# Reading Mutations in a Nanobody Against Thioredoxin

The target is a thioredoxin from Anaerolineales, a member of a family of small redox proteins.

Target sequence: MQTAPINVTNETVETAVLQANLPVLLDFWADWCPPCKMISRWLDKIAPDYANQLIIAKVDVTHDRTVADQFDVRSMPTLLWLVNGKVKYRLVEEFNEAELRTLLDSLLQDNMSTHNE

The binder is a nanobody (VHH), numbered sequentially along its chain.

Starting sequence: QVQLQESGGGLVQAGGSLRLSCTYSGQTFSIKLMGWFRQAPGKERETVATIYISYGITQYADAVKGRFTISRDNAKDTVYLEMNSLKPEDTAVYYCASSRSLLLNAPYANWGQGTQVTVSS

Co-folded model of the target and the binder:
Amino acid sequence: MQTAPINVTNETVETAVLQANLPVLLDFWADWCPPCKMISRWLDKIAPDYANQLIIAKVDVTHDRTVADQFDVRSMPTLLWLVNGKVKYRLVEEFNEAELRTLLDSLLQDNMSTHNE
Amino acid sequence: QVQLQESGGGLVQAGGSLRLSCTYSGQTFSIKLMGWFRQAPGKERETVATIYISYGITQYADAVKGRFTISRDNAKDTVYLEMNSLKPEDTAVYYCASSRSLLLNAPYANWGQGTQVTVSS
């Protein structure tokens, strides 16, 4: 059971993100990006409440942008919402805790409305 | 201040379709969330659908899920409500509203004047 965000690198992105069986929230951050670090801290705090519903994954791009380039991440802060290995939403905003919770709940409701079609 | 103008209401037969439009103007950079609401005579106003303007993420009331679609055209500063498979129960005044908050339960600060939708059997 995942109760904390996972760290993703170029070596793990395929299995941890692209092949994930749950929706993935992919958080790109860097040492030089204070708003990114604030979002990452909020994600640490809220992650236990979303256990078994989604995977929160962090990518440190301070010294290696390989994963960010793979997902065409051009600005910071950026969060990506992936379902079945595909980017569904790109979220570019300095979220606080309440905003993150509201948005995640909405994204999970949208994902749960997907039927066997 | 944000100004909202609805259009597209009218009379339609059950099973039919209608598209409502809501054009917004003014201090639009502050808008985070737009929504369609409706109020039938003698009933409380209820949420129909909402959309995050920057992201396109949507939410729907259970009663309209699968039949109604909210969408946006940010180039035209317009939000739409495509209503399909209309039922007499959908008869109401439909309002467009905007919020400066990302929180779904925050008050909507600006409202349109409403547009009547009447669905006949």

The site spans the target's strand at Y89 to L91, the loop after it, and the helix from A98 to D110. Every structure and binding verdict here is computed rather than measured. All mutations are in the binder, and each design is compared with the parent sequence, the best one so far.

## Design 1

Can Y55->E be regarded as beneficial for engagement of the target?

Prediction: No, it is detrimental. An aromatic ring in CDR2 becomes an acid, but neither version docks reliably, so contacts cannot explain the decline.

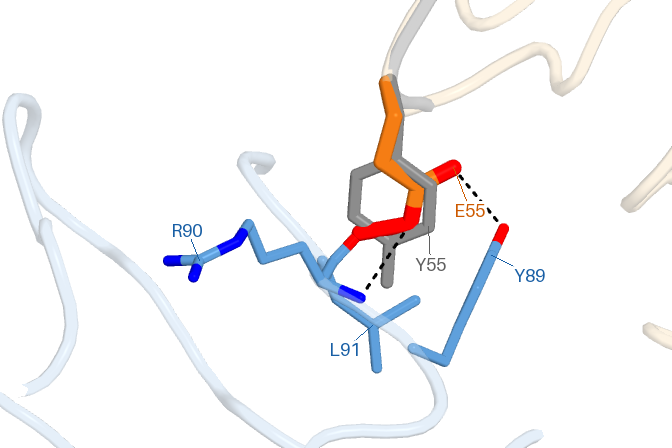
Y55->E near target Y89, R90 and L91, with the old binder laid onto the new pose (old side chain gray, new orange, target blue). Each close-up shows one of several predicted models, with close polar atoms joined by dashes; the description keeps to bonds found in a majority of the models.

## Design 2

How would you describe the impact of L104->V on binding?

Prediction: Positive, most likely. The previously uncertain binder now settles with V104, in CDR3, against target T102. The shorter side chain may fit more easily beside the helix. This becomes the parent sequence.

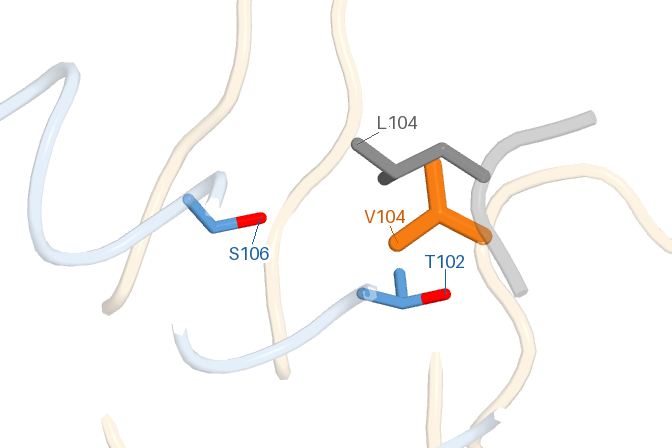
L104->V beside target T102 and S106.

## Design 3

Say we engineered Y55->R + L102->F into the binder. Gain, loss, or no real change in binding?

Prediction: A large loss. In the parent, Y55 rests on target L91 and E93 and hydrogen-bonds to E93, while CDR3's L102 nestles against target E93, F95 and E99. The variant has no dependable placement, and either mutation could be responsible.

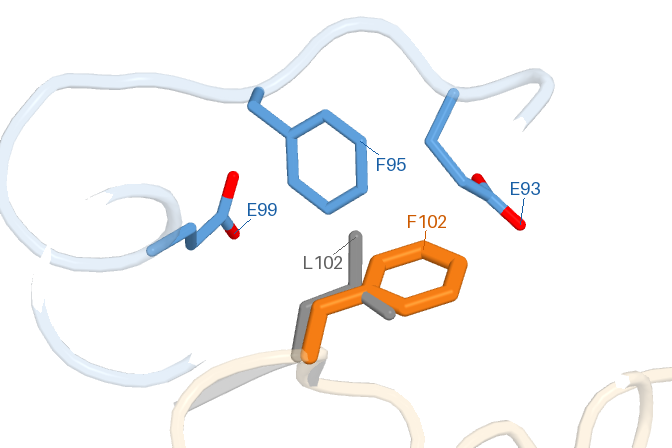
L102->F, laid onto the parent's pose, near target E93, F95 and E99.

## Design 4

Would you expect Y52->V to help this binder engage the target?

Prediction: No, it should greatly hinder engagement. Y52, in CDR2, lies against target L103, and with valine the docking becomes uncertain. A small hydrophobic group probably cannot cover the same surface as the ring.

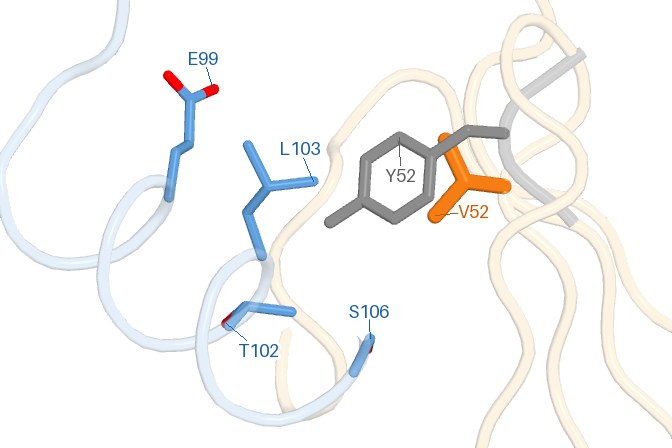
Y52->V near target E99, T102, L103 and S106.

## Design 5

Can Y52->D be regarded as beneficial for engagement of the target?

Prediction: No, it is highly detrimental. Again no reliable complex emerges. Aspartate removes the ring and would bring a charge toward hydrophobic target L103, probably a poor match.

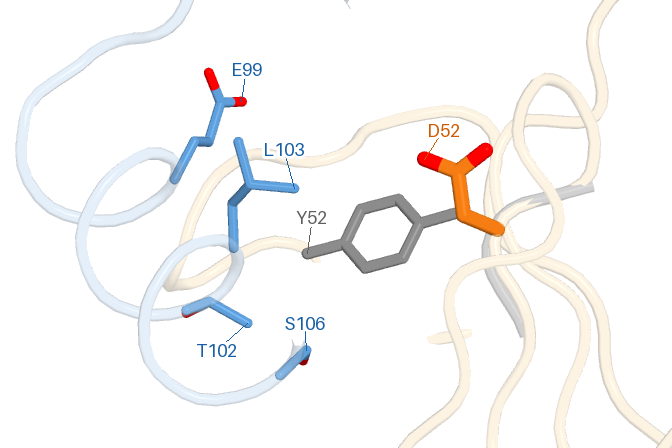
Y52->D, laid onto the parent's pose, near target E99, T102, L103 and S106.

## Design 6

How would you describe the impact of L102->N + L103->W on binding?

Prediction: Strongly negative, most likely. These CDR3 leucines cover target E93, F95, A98 and E99 between them, and the variant finds no clear placement. Added polarity at 102, added bulk at 103, or both may be the cause.

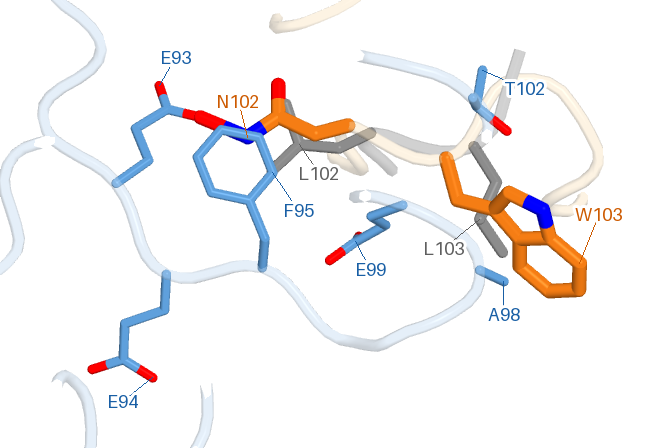
L102->N + L103->W near target E93, F95, A98 and E99.

## Design 7

Say we engineered L102->D into the binder. Gain, loss, or no real change in binding?

Prediction: A large loss, with no trustworthy pose. Leucine offers a nonpolar surface to target F95, between E93 and E99. Aspartate removes that surface and is probably repelled by the glutamates.

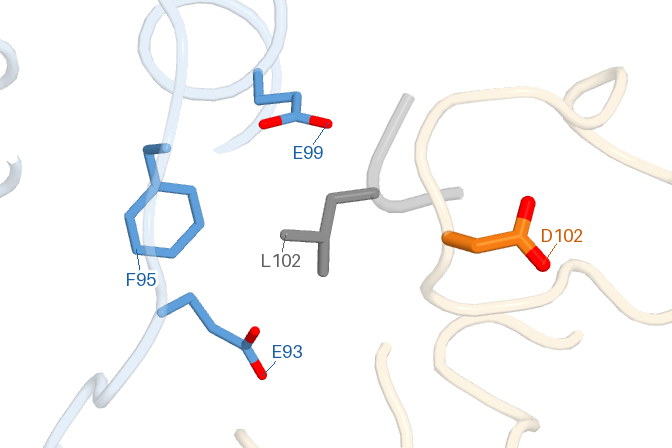
L102->D, laid onto the parent's pose, near target E93, F95 and E99.

## Design 8

Would you expect Y52->V + L102->T to help this binder engage the target?

Prediction: No, it should severely hinder engagement. The side chains meeting target L103 and F95 both shrink, and the docking is unresolved. Y52->V is already damaging alone, so we learn little about threonine.

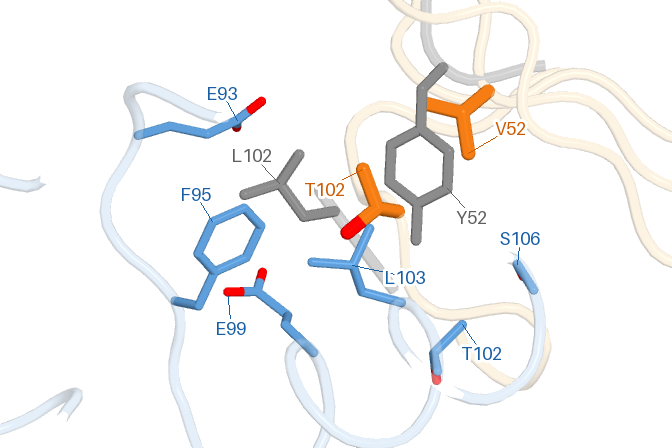
Y52->V + L102->T near target E93, F95, T102 and L103.

## Design 9

Can Y55->M be regarded as beneficial for engagement of the target?

Prediction: No, it is very detrimental, and the placement becomes doubtful. Methionine could offer target L91 a hydrophobic partner, but it lacks tyrosine's flat ring and the hydroxyl that can bond to target E93. Either may matter.

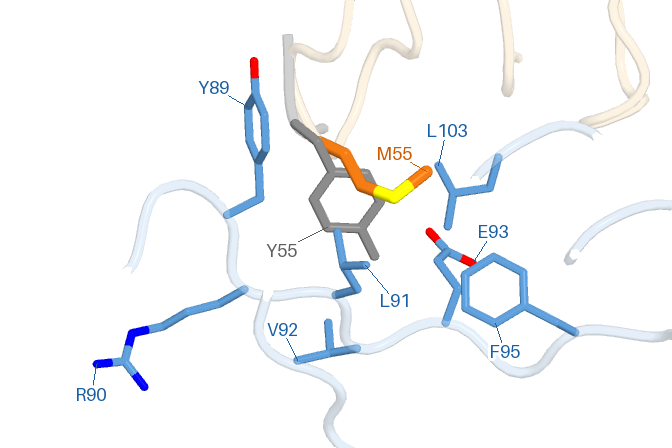
Y55->M near target L91, V92 and E93.

## Design 10

How would you describe the impact of K32->N + Y52->M on binding?

Prediction: Sharply negative, most likely. Neutral asparagine cannot keep the salt bridge from CDR1's K32 to target E93, and methionine replaces the ring on target L103. No convincing pose remains, and the two effects cannot be separated.

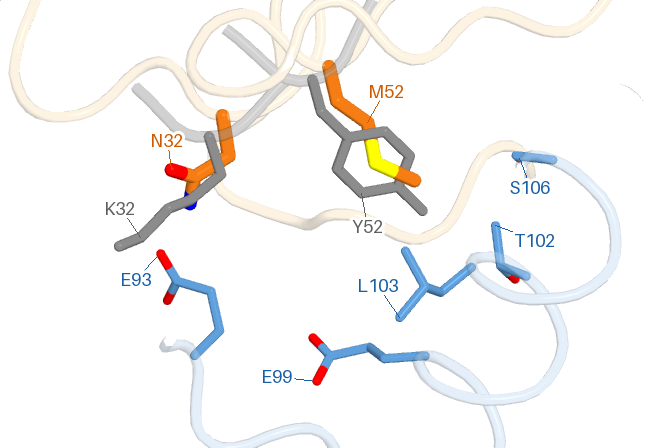
K32->N + Y52->M near target E93, T102 and L103.

## Design 11

Say we engineered L102->Y into the binder. Gain, loss, or no real change in binding?

Prediction: A large loss. An aromatic partner for target F95 sounds attractive, yet the binder no longer docks reliably. The space among target E93, F95 and E99 may be too tight for a ring.

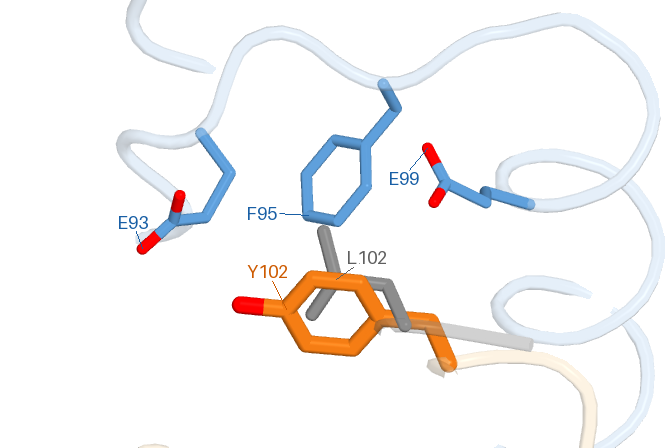
L102->Y near target E93, F95 and E99.

## Design 12

Would you expect Y52->R + Y55->F to help this binder engage the target?

Prediction: No, it should badly hinder engagement, leaving the pose uncertain. Arginine puts a charge where Y52 meets target L103, while phenylalanine keeps the ring at 55 but drops the hydroxyl that can bond to target E93. Neither change is tested alone.

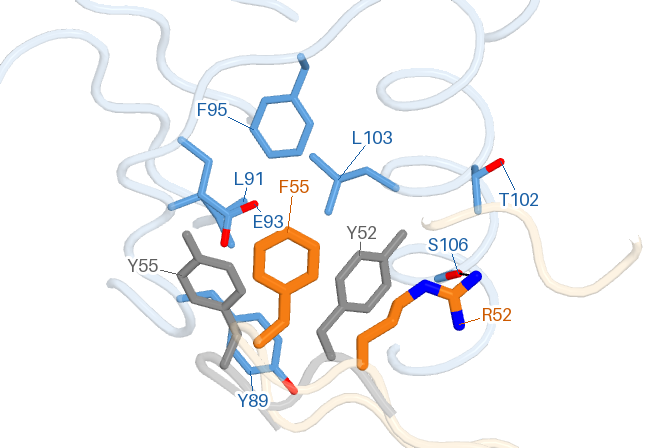
Y52->R + Y55->F near target L91, E93 and L103.

## Design 13

Can T58->P be regarded as beneficial for engagement of the target?

Prediction: Yes, it is highly beneficial. T58, in CDR2, only grazes target S106 and Q109, whereas proline sits against target D110. Binder Y52 also gains hydrogen bonds to target T102 and the backbone of target L103. Proline restricts the backbone and may hold CDR2 in a favorable shape. This becomes the parent sequence.

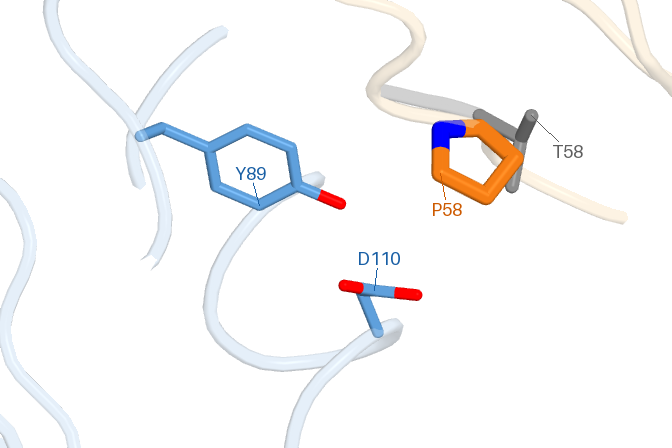
T58->P near target Y89 and D110.

## Design 14

How would you describe the impact of L102->P on binding?

Prediction: Strongly negative, most likely. Proline still touches target E99 but gives up E93, F95 and leucine's backbone hydrogen bond to target T102. Binder Y52 loses its hydrogen bonds to the helix, and Y55 its bond to the backbone of target V92. A poor fit in CDR3 seems to unsettle CDR2 too.

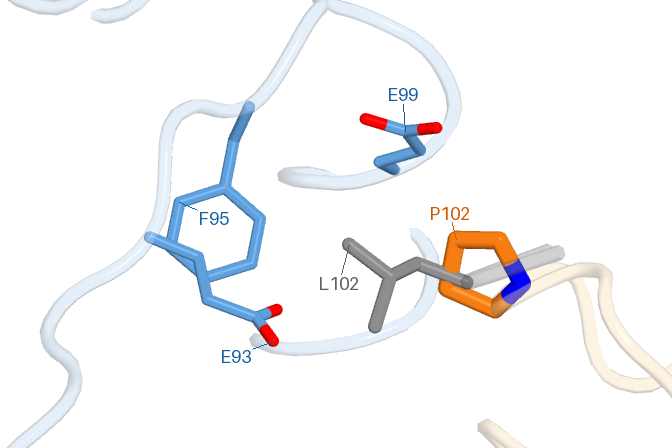
L102->P near target E93, F95 and E99.

## Design 15

Say we engineered Q59->D into the binder. Gain, loss, or no real change in binding?

Prediction: A loss. Aspartate keeps this CDR2 position against target S106 and even adds hydrogen bonds to S106 and Q109, so the contacts do not explain the result. Perhaps shedding water from a charge near acidic target D105 costs more than those bonds repay.

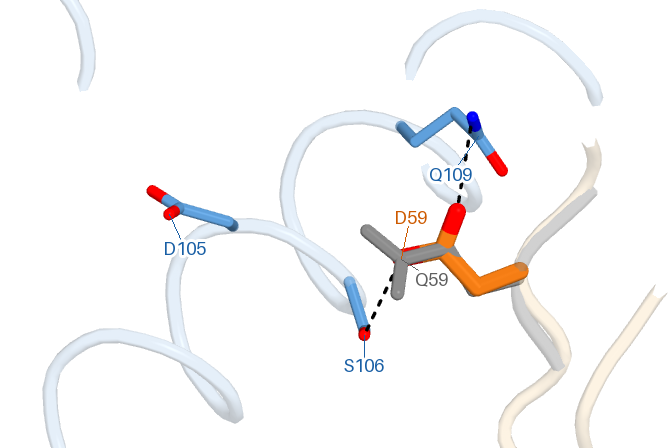
Q59->D near target D105, S106 and Q109.

## Design 16

Would you expect Q59->L + L103->N to help this binder engage the target?

Prediction: Yes, it should help. L59 extends glutamine's contact from target S106 to Q109 as well. N103 only brushes target A98, E99 and T102, where leucine leaned on A98 and E99, and binder V104 gains a backbone hydrogen bond to target T102. Neither mutation can claim the credit alone, and both enter the parent sequence.

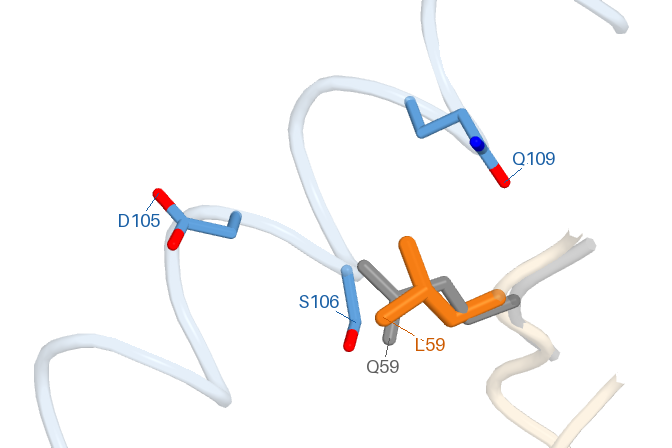
Q59->L near target D105, S106 and Q109.

## Design 17

Can L102->V be regarded as beneficial for engagement of the target?

Prediction: No, it is highly detrimental. Valine still meets target F95 and E99 but no longer reaches E93. Hydrogen bonds to target T102 vanish from Y52 and from the backbone at 102 and 104. Hydrophobicity alone seems insufficient, and leucine's length and shape probably matter.

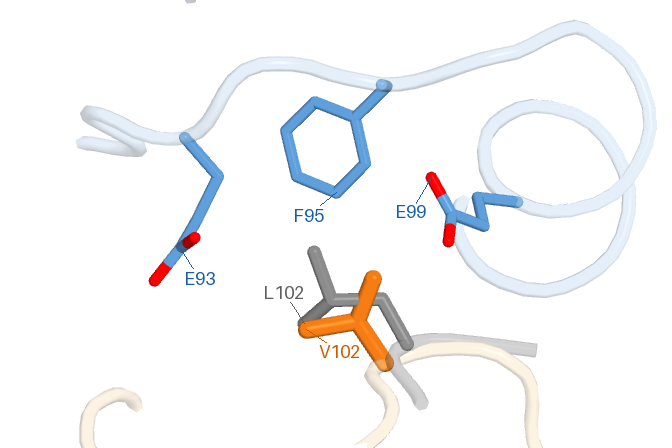
L102->V near target E93, F95 and E99.

## Design 18

How would you describe the impact of I57->Q + L59->Y on binding?

Prediction: Strongly negative, most likely. In CDR2, I57 fits against target Y89, S106 and L107, and L59 against S106 and Q109. The variant cannot be placed reliably. Glutamine may be too polar for that largely hydrophobic patch, or tyrosine too bulky beside the helix.

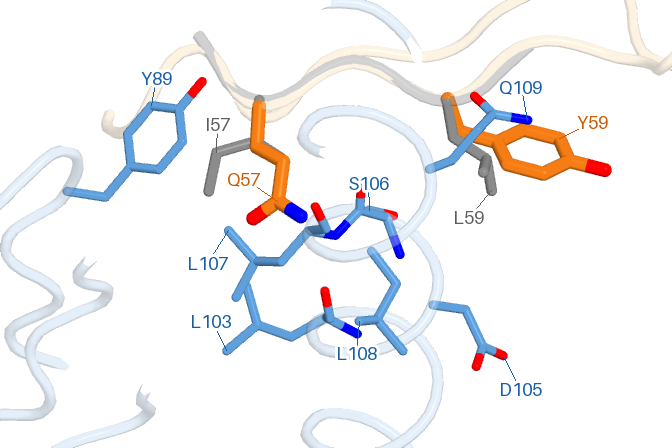
I57->Q + L59->Y, laid onto the parent's pose, near target Y89, S106, L107 and Q109.

## What this target wants from a binder

The best overall is design 16, carrying T58->P + Q59->L + L103->N + L104->V. It is predicted to bind far better than the start, with a confidently modelled interface.

Final sequence: QVQLQESGGGLVQAGGSLRLSCTYSGQTFSIKLMGWFRQAPGKERETVATIYISYGIPLYADAVKGRFTISRDNAKDTVYLEMNSLKPEDTAVYYCASSRSLNVNAPYANWGQGTQVTVSS

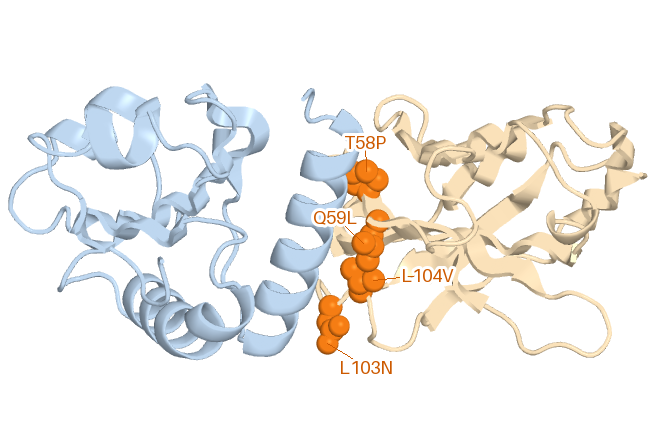
The final complex, with the target pale blue, the binder pale orange and the changed side chains as orange spheres.

The predictions favor keeping the binder's tyrosines at 52 and 55, which combine packing with hydrogen bonds: Y52 at target T102 and L103, and Y55 along target R90 to E93. They also favor leucine at binder position 102, against target E93, F95 and E99. Every design altering one of these positions fares worse.

Along the helix, the predictions favor a compact valine at binder position 104 and a rigid proline at 58. Leucine at 59 and asparagine at 103 are supported only as a pair. Binder K32 supplies a positive charge to target E93, and I57 a hydrophobic surface to target Y89 and L107, though neither is tested alone. Framework Y60 and K65, never mutated, meet target Q109.

The predictions argue against acids at binder positions 52, 55, 59 and 102, against trading either CDR2 tyrosine for a nonaromatic side chain, and against enlarging or shortening L102. Fit appears to count for more than simply adding hydrogen bonds.